Q: The target is a DUF4031 domain-containing protein from Actinomycetes: MAVLIDPPDWPGHGRYWSHLVSDESLAELHAFAERLGVPARAFDRDHYDIPRERYPDALALGAVPATSREIVRRLHAAGLRRRRRARPRTPPGAPPVTG

The starting binder is this nanobody: QLQLVETGGGLVKPGGSLRLSCVVSGFSVSKNIMAWVRQAPGKELEWVSTIIAQFGVSYYEDSVRGRFTISTDNAKNTLYLQMSSLKPEDTAVYYCARYVFSSSYGRPSYGPWGQGTQVTVSS

Predicted complex (target, then binder):
Amino acid sequence: MAVLIDPPDWPGHGRYWSHLVSDESLAELHAFAERLGVPARAFDRDHYDIPRERYPDALALGAVPATSREIVRRLHAAGLRRRRRARPRTPPGAPPVTG
Amino acid sequence: QLQLVETGGGLVKPGGSLRLSCVVSGFSVSKNIMAWVRQAPGKELEWVSTIIAQFGVSYYEDSVRGRFTISTDNAKNTLYLQMSSLKPEDTAVYYCARYVFSSSYGRPSYGPWGQGTQVTVSS
């Protein structure tokens, strides 16, 4: 069982983000996100958007660091990413926060 | 009991290098999430870099990526920040700090803090 997270280097909405995924199931991912306190609106099909400021919390709760490429590979191997269906893209993240 | 002591600051010309050190007592840098944070005169605190030694993970604020390197010496319980290609905008008091985990989806916090070390980059 592994919940994976990539480095918080993805820009969006004036902030930086990481992606939280499960290599087993969406149920595992949702349970982990609930423990982390991440709002449901941060979910986008197969991942949660995690702000850079919360990346350490995800690791402390047991997420395993992985590259973005590794995450995509594992999602496809687990059958969690549906490549054949087109869906409208949901914008990542929350509005910018001054730091 | 818990103590963090920063050293290594100073005056340096643009393009120069400095290595900051933070000697920690009362807790282990290898078992905690450690960060460098800086404050320029009249400005808010700015996060610089984080290291999670347990996972071999480090990451940086964009303006310092490629110029600064965060590291630990676990045997000496010491945190470092190697700074190179320094610019006037890097002028600040630099603090090392332990990240404090929050169980709610709120702002992260740090504590304890060191006293800070002044870095001045001036021609």

A: Every structure and binding outcome here is computed from models of the complex rather than measured.

Q: Numbering sequentially along each chain, the binder's Ile33 in CDR1 rests against the target's Pro56. Is the p.Ile33Pro design predicted to bind more strongly?

A: No, it is predicted to bind far more weakly, and no reliable pose emerges. Proline restricts the backbone and lacks an amide hydrogen, so it may distort this part of the binder.

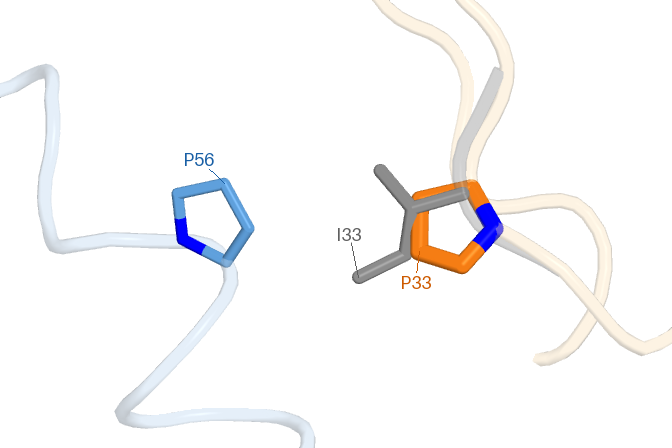
The p.Ile33Pro change is overlaid on the earlier pose near target Pro56, with the old side chain gray, the new one orange and the target blue. In every panel, a dashed line is a polar contact in that particular model; only those that persist from model to model count as bonds in the text.

Q: In CDR3, Tyr99 touches the target's Pro56 and Asp57, hydrogen bonding to Asp57 and the backbone of Glu53. Is p.Tyr99His an upgrade?

A: Yes, a predicted upgrade, and it becomes the current lead. His99 gives up the Glu53 bond but keeps the rest. Binder Phe101 gains contact with target Leu36, and binder Ser102 gains packing and a backbone hydrogen bond with target Arg54, although binder Val57 slips away from target Tyr55 and Pro65. The smaller ring may let CDR3 settle closer.

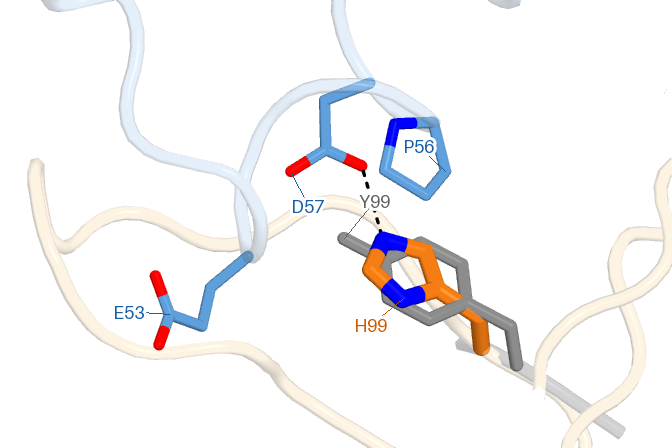
The p.Tyr99His change is shown with target Glu53, Pro56 and Asp57.

Q: Phe101 in CDR3 lies against the target's Leu36, Asp57 and Leu61. Suppose I say p.Phe101Tyr would impair recognition. True?

A: True, predicted recognition is severely impaired, with no dependable placement of the binder. The added hydroxyl may be hard to accommodate on a rigid ring beside those leucines.

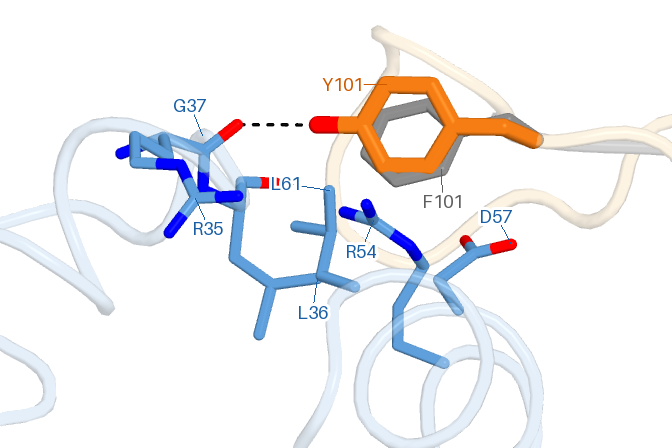
The p.Phe101Tyr change appears among target residues including Leu36, Asp57 and Leu61.

Q: The binder's His99 contacts target Pro56 and hydrogen bonds to Asp57. Is p.His99Asn bad news for binding?

A: Yes, modelled binding suffers badly, and the pose is uncertain. Asparagine can form hydrogen bonds, but probably cannot replace the ring's packing surface.

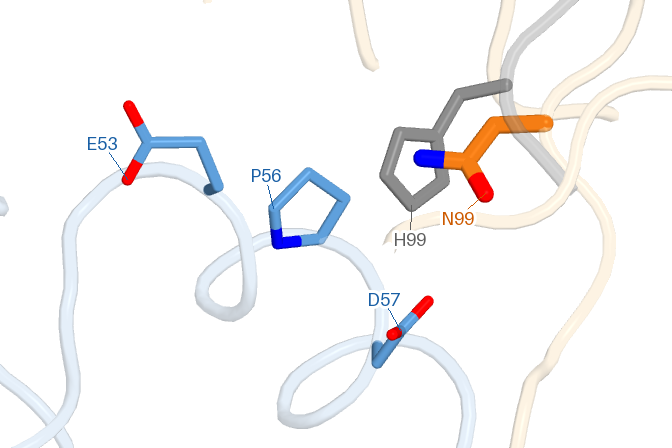
Target Glu53, Pro56 and Asp57 are drawn around p.His99Asn.

Q: Tyr105 in CDR3 nestles among the target's Val38, Pro39, Ala42 and Pro51 and hydrogen bonds to the backbone of Asp49. Tell me plainly whether p.Tyr105Gln helps or harms.

A: It greatly harms predicted binding, leaving no trustworthy pose. A flexible, polar glutamine seems a poor substitute for a broad ring on this nonpolar patch.

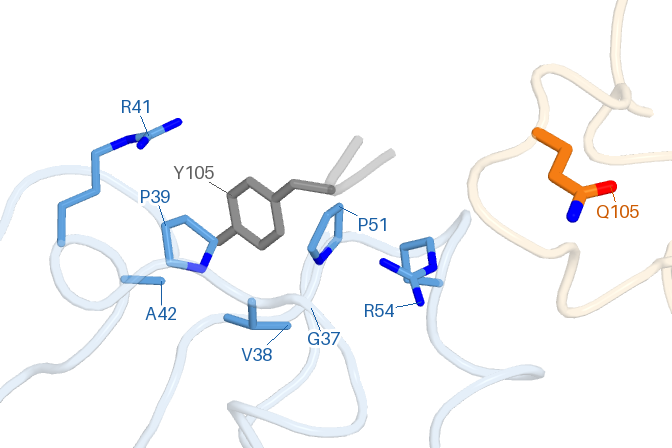
The p.Tyr105Gln change is laid onto the earlier pose near target Val38, Pro39, Ala42 and Pro51.

Q: Ser102 in CDR3 leans on target Arg54, and its backbone hydrogen bonds to Arg54 and Asp57. Which direction does affinity move with p.Ser102Gly?

A: Downward, in the prediction. Both backbone bonds survive, but the packing against Arg54 goes, and binder Tyr105 loses touch with target Ala42. Serine's small side chain probably supplies useful contact and keeps the loop steadier than glycine does.

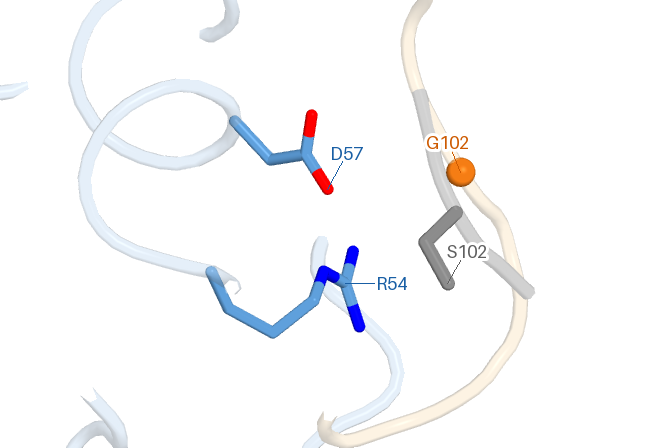
The p.Ser102Gly change is shown beside target Arg54 and Asp57.

Q: With that serine still against target Arg54 and Asp57 in the current lead, is p.Ser102Thr predicted to bind more strongly?

A: No, it is expected to bind much more weakly. No clear pose is found, but threonine's extra methyl may crowd the site or shift the backbone that makes the hydrogen bonds.

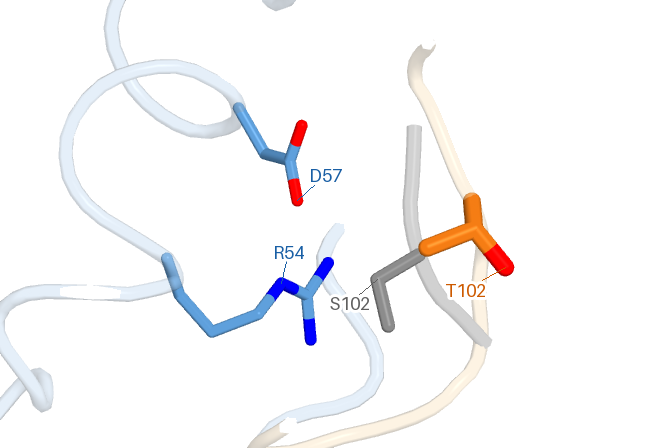
Target Arg54 and Asp57 are drawn next to p.Ser102Thr.

Q: The binder's Tyr105 covers the patch around target Pro39 and bonds to the Asp49 backbone. Is p.Tyr105Phe an upgrade?

A: No, a steep predicted downgrade, without a convincing pose. Only the hydroxyl is removed, which suggests that the bond to Asp49 matters and a ring alone is insufficient.

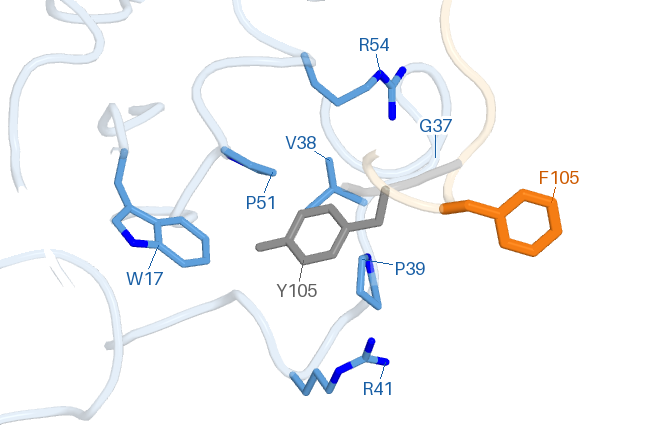
The p.Tyr105Phe change is overlaid on the earlier pose near target Val38, Pro39 and Pro51.

Q: Back at the binder's Ser102, beside target Arg54 and Asp57, p.Ser102Tyr would impair recognition. True?

A: True, computed recognition falls sharply, and the binder has no settled position. A bulky ring probably cannot fit where the loop runs so close to the target.

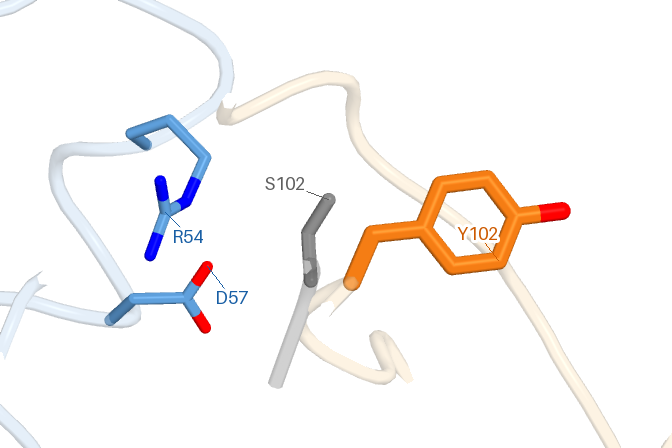
The p.Ser102Tyr change is placed on the earlier pose beside target Arg54 and Asp57.

Q: The binder's Phe101 touches target Asp57 as well as Leu36 and Leu61. Is p.Phe101Lys bad news?

A: Yes, predicted binding suffers. Lys101 only grazes Asp57 and Leu61, and binder Gly106 loses its backbone hydrogen bond to target Arg15. A positive charge near the aspartate apparently does not repay the lost nonpolar packing.

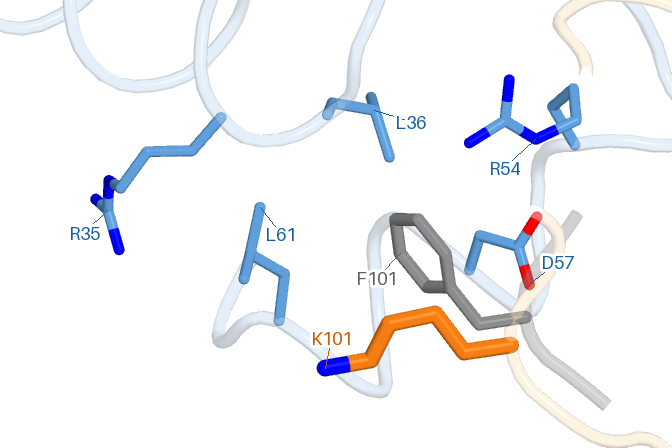
The p.Phe101Lys change appears with target residues including Leu36, Asp57 and Leu61.

Q: Does p.Ile33Met help or harm, where the binder's isoleucine meets target Pro56?

A: It harms modelled binding considerably, and no pose can be trusted. Methionine is also hydrophobic, so isoleucine's compact, branched shape may be what suits this position.

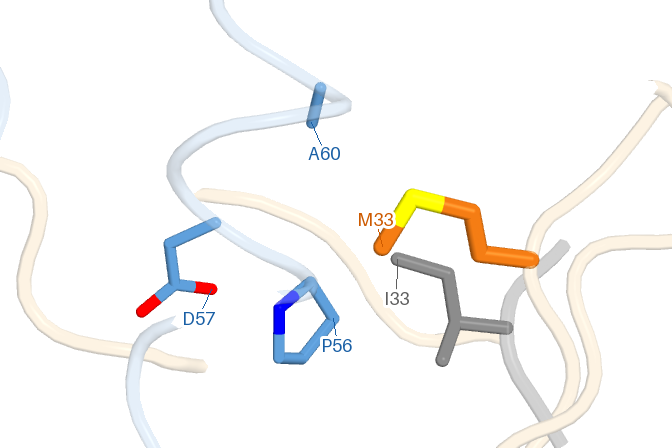
The p.Ile33Met change is shown with target Pro56, Asp57 and Ala60.

Q: Phe55 in CDR2 sits on the target's Leu59 and Pro65. Which way does affinity move with p.Phe55His?

A: Predicted affinity stays about where it is, and the current lead keeps Phe55. His55 holds on to Leu59 but not Pro65, suggesting that this site tolerates a smaller, more polar ring.

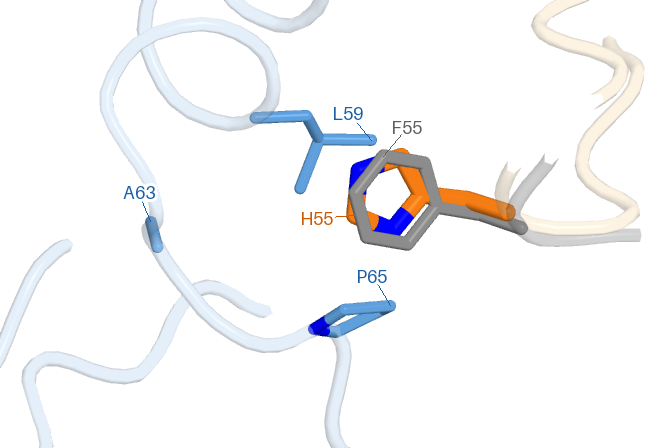
Target Leu59, Ala63 and Pro65 are drawn around p.Phe55His.

Q: The binder's His99 packs against target Pro56 and bonds to the acidic Asp57. Is p.His99Lys predicted to bind more strongly?

A: No, the prediction is far weaker binding, with the pose unresolved. Lysine could in principle pair with aspartate, but a compact ring appears to matter more here than charge.

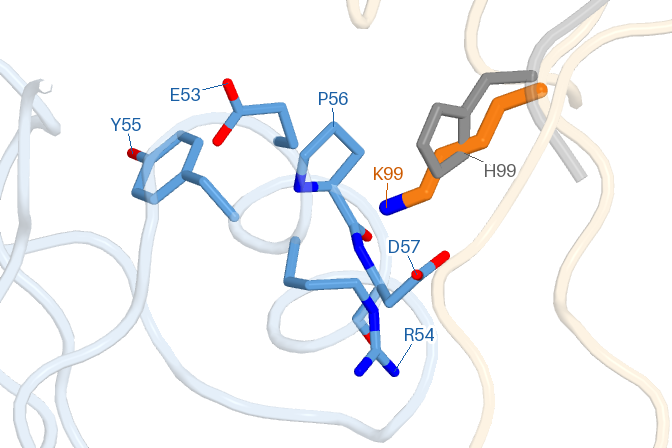
The p.His99Lys change is overlaid on the earlier pose near target Glu53, Pro56 and Asp57.

Q: Is p.Tyr105Val an upgrade on the binder's tyrosine, which spans target Val38, Pro39, Ala42 and Pro51 and reaches Asp49?

A: No, a large computed downgrade that yields no credible pose. Valine is nonpolar, but is probably too short to cover the patch, and its side chain cannot hydrogen bond.

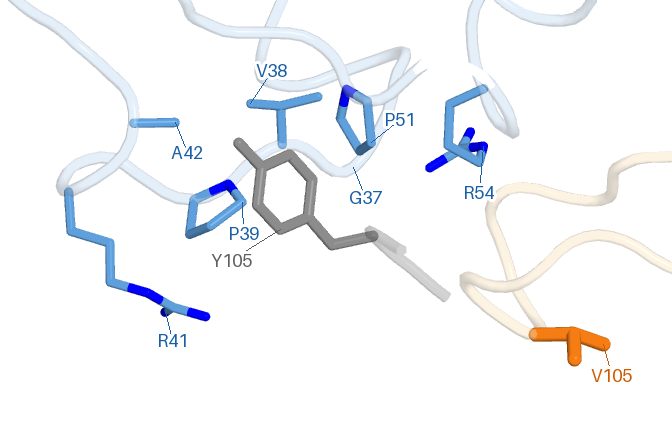
The p.Tyr105Val change is laid onto the earlier pose near target Val38, Pro39, Ala42 and Pro51.

Q: Pro108 in CDR3 rests on the target's Glu53. Is it true that p.Pro108Thr would impair recognition?

A: True, recognition is predicted to weaken. Thr108 makes only faint contact with Glu53, and the loop may also miss proline's rigidity.

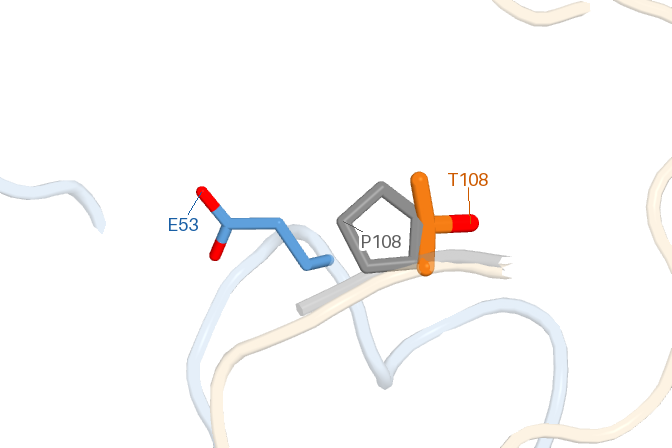
The p.Pro108Thr change is shown beside target Glu53.

Q: Val100 in CDR3 only brushes the target's Asp57. Is p.Val100Tyr bad news for binding?

A: Yes, expected binding suffers heavily, and no firm pose emerges. So slight a contact does not explain this; the larger ring might disturb the loop's own shape.

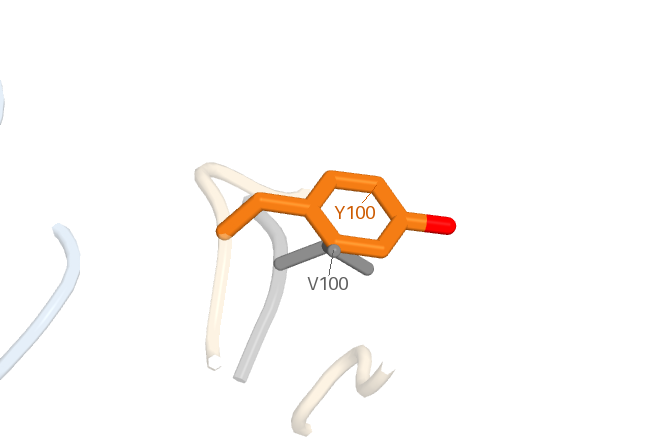
The p.Val100Tyr change is shown with no target residue near enough to draw.

Q: Thr50 in CDR2 hardly reaches the target's Pro56. Plainly, does p.Thr50Val help or harm?

A: It harms predicted binding severely, leaving the pose in doubt. Target contacts offer little explanation. The side chains are similar in size, so the hydroxyl may have a role within the nanobody.

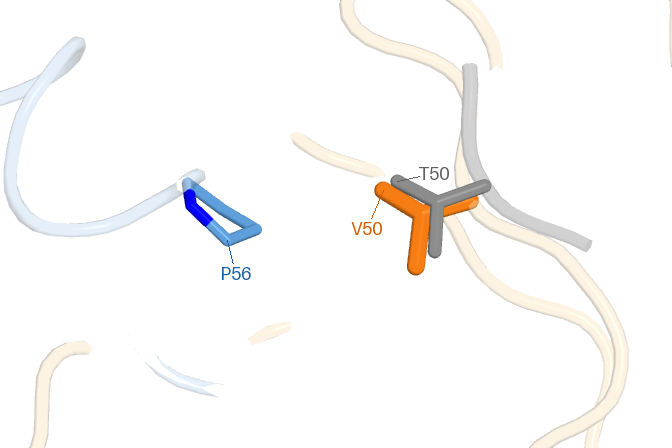
Target Pro56 is drawn next to p.Thr50Val.

Q: Gly106 in CDR3 makes a backbone hydrogen bond to the target's Arg15. Which direction does affinity move with p.Gly106Tyr?

A: Sharply upward in the prediction, so this design, which retains His99, becomes the current lead. Tyr106 trades the backbone bond for packing against target Arg15 and Pro51. Arginine's flat end and proline's ring both suit an aromatic partner, and tyrosine probably fills space that glycine leaves empty.

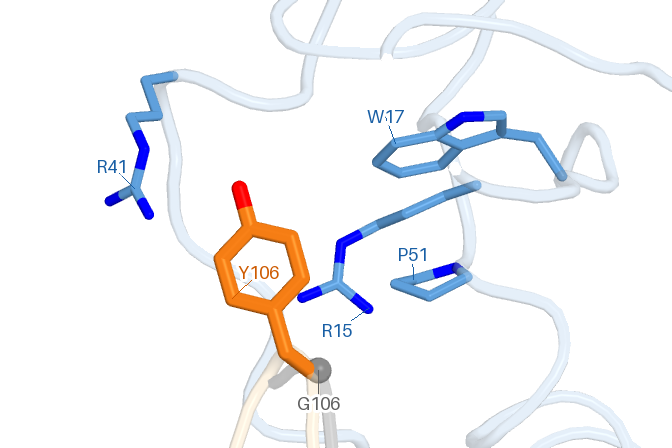
The p.Gly106Tyr change appears with target Arg15, Trp17, Arg41 and Pro51.

Q: Val57 in CDR2 now only skims the target's Tyr55. Is p.Val57Ile predicted to bind more strongly?

A: Yes, it is predicted to bind more strongly and becomes the current lead. Ile57 packs against target Tyr55 and Pro65. Its extra carbon seems to provide the reach to recover the contacts lost with p.Tyr99His.

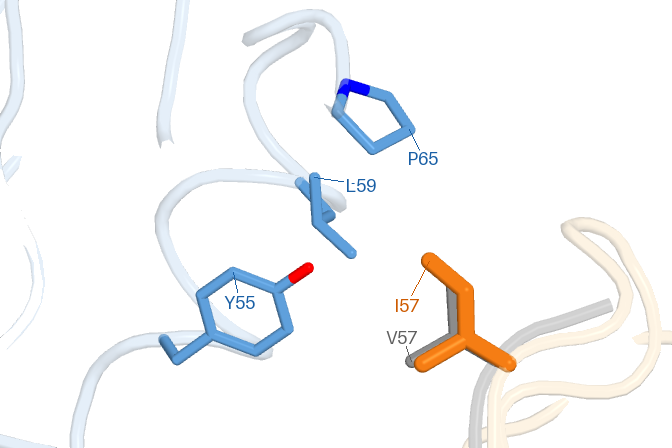
The p.Val57Ile change is shown with target Tyr55, Leu59 and Pro65.

Q: Which design is best overall?

A: The one carrying p.Val57Ile/p.Tyr99His/p.Gly106Tyr. It is predicted to bind far better than the starting nanobody, and its interface is modelled with confidence.

Its sequence is: QLQLVETGGGLVKPGGSLRLSCVVSGFSVSKNIMAWVRQAPGKELEWVSTIIAQFGISYYEDSVRGRFTISTDNAKNTLYLQMSSLKPEDTAVYYCARHVFSSSYYRPSYGPWGQGTQVTVSS

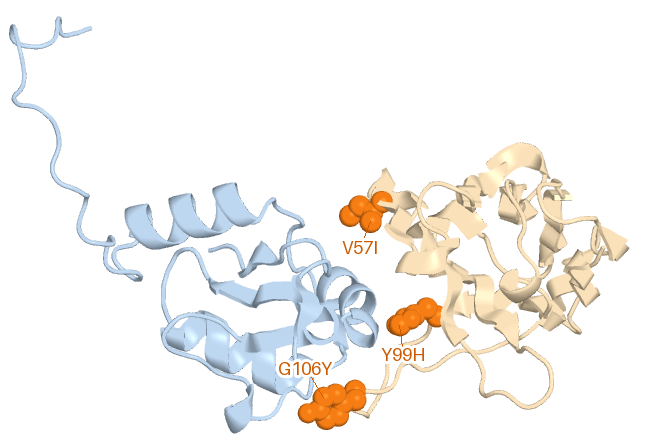
The whole final complex shows the target in pale blue and the binder in pale orange, with side chains that differ from the start as orange spheres.

Q: What does this target want from a binder?

A: The predictions favor a CDR3 with closely fitted rings: His99 against target Pro56 and Asp57, Phe101 against target Leu36 and Leu61, and Tyr106 against target Arg15 and Pro51. Binder Tyr105 appears to need both its ring, for the patch around target Pro39, and its hydroxyl, for the Asp49 backbone. Alongside these, a small Ser102 suits target Arg54, and a rigid Pro108 suits target Glu53.

Outside CDR3, they favor nonpolar cover for the target's Tyr55, Pro56, Leu59 and Pro65, supplied by the binder's Ile33, Ile52, Phe55 and Ile57, with histidine tolerated at position 55. Binder Trp47 and Tyr59 also meet target Arg52, and binder Asp62 bonds to target Tyr16, though no change tests these.

They disfavor enlarging or removing the binder's Ser102 side chain, giving up the rings at 99 or 105, adding polarity at 101, and putting proline or methionine at 33. Even Thr50 and Val100, with little target contact, fare badly with the replacements tried. The predicted gains come from a smaller ring at 99 and from added packing at 57 and 106, where the target appears to leave room.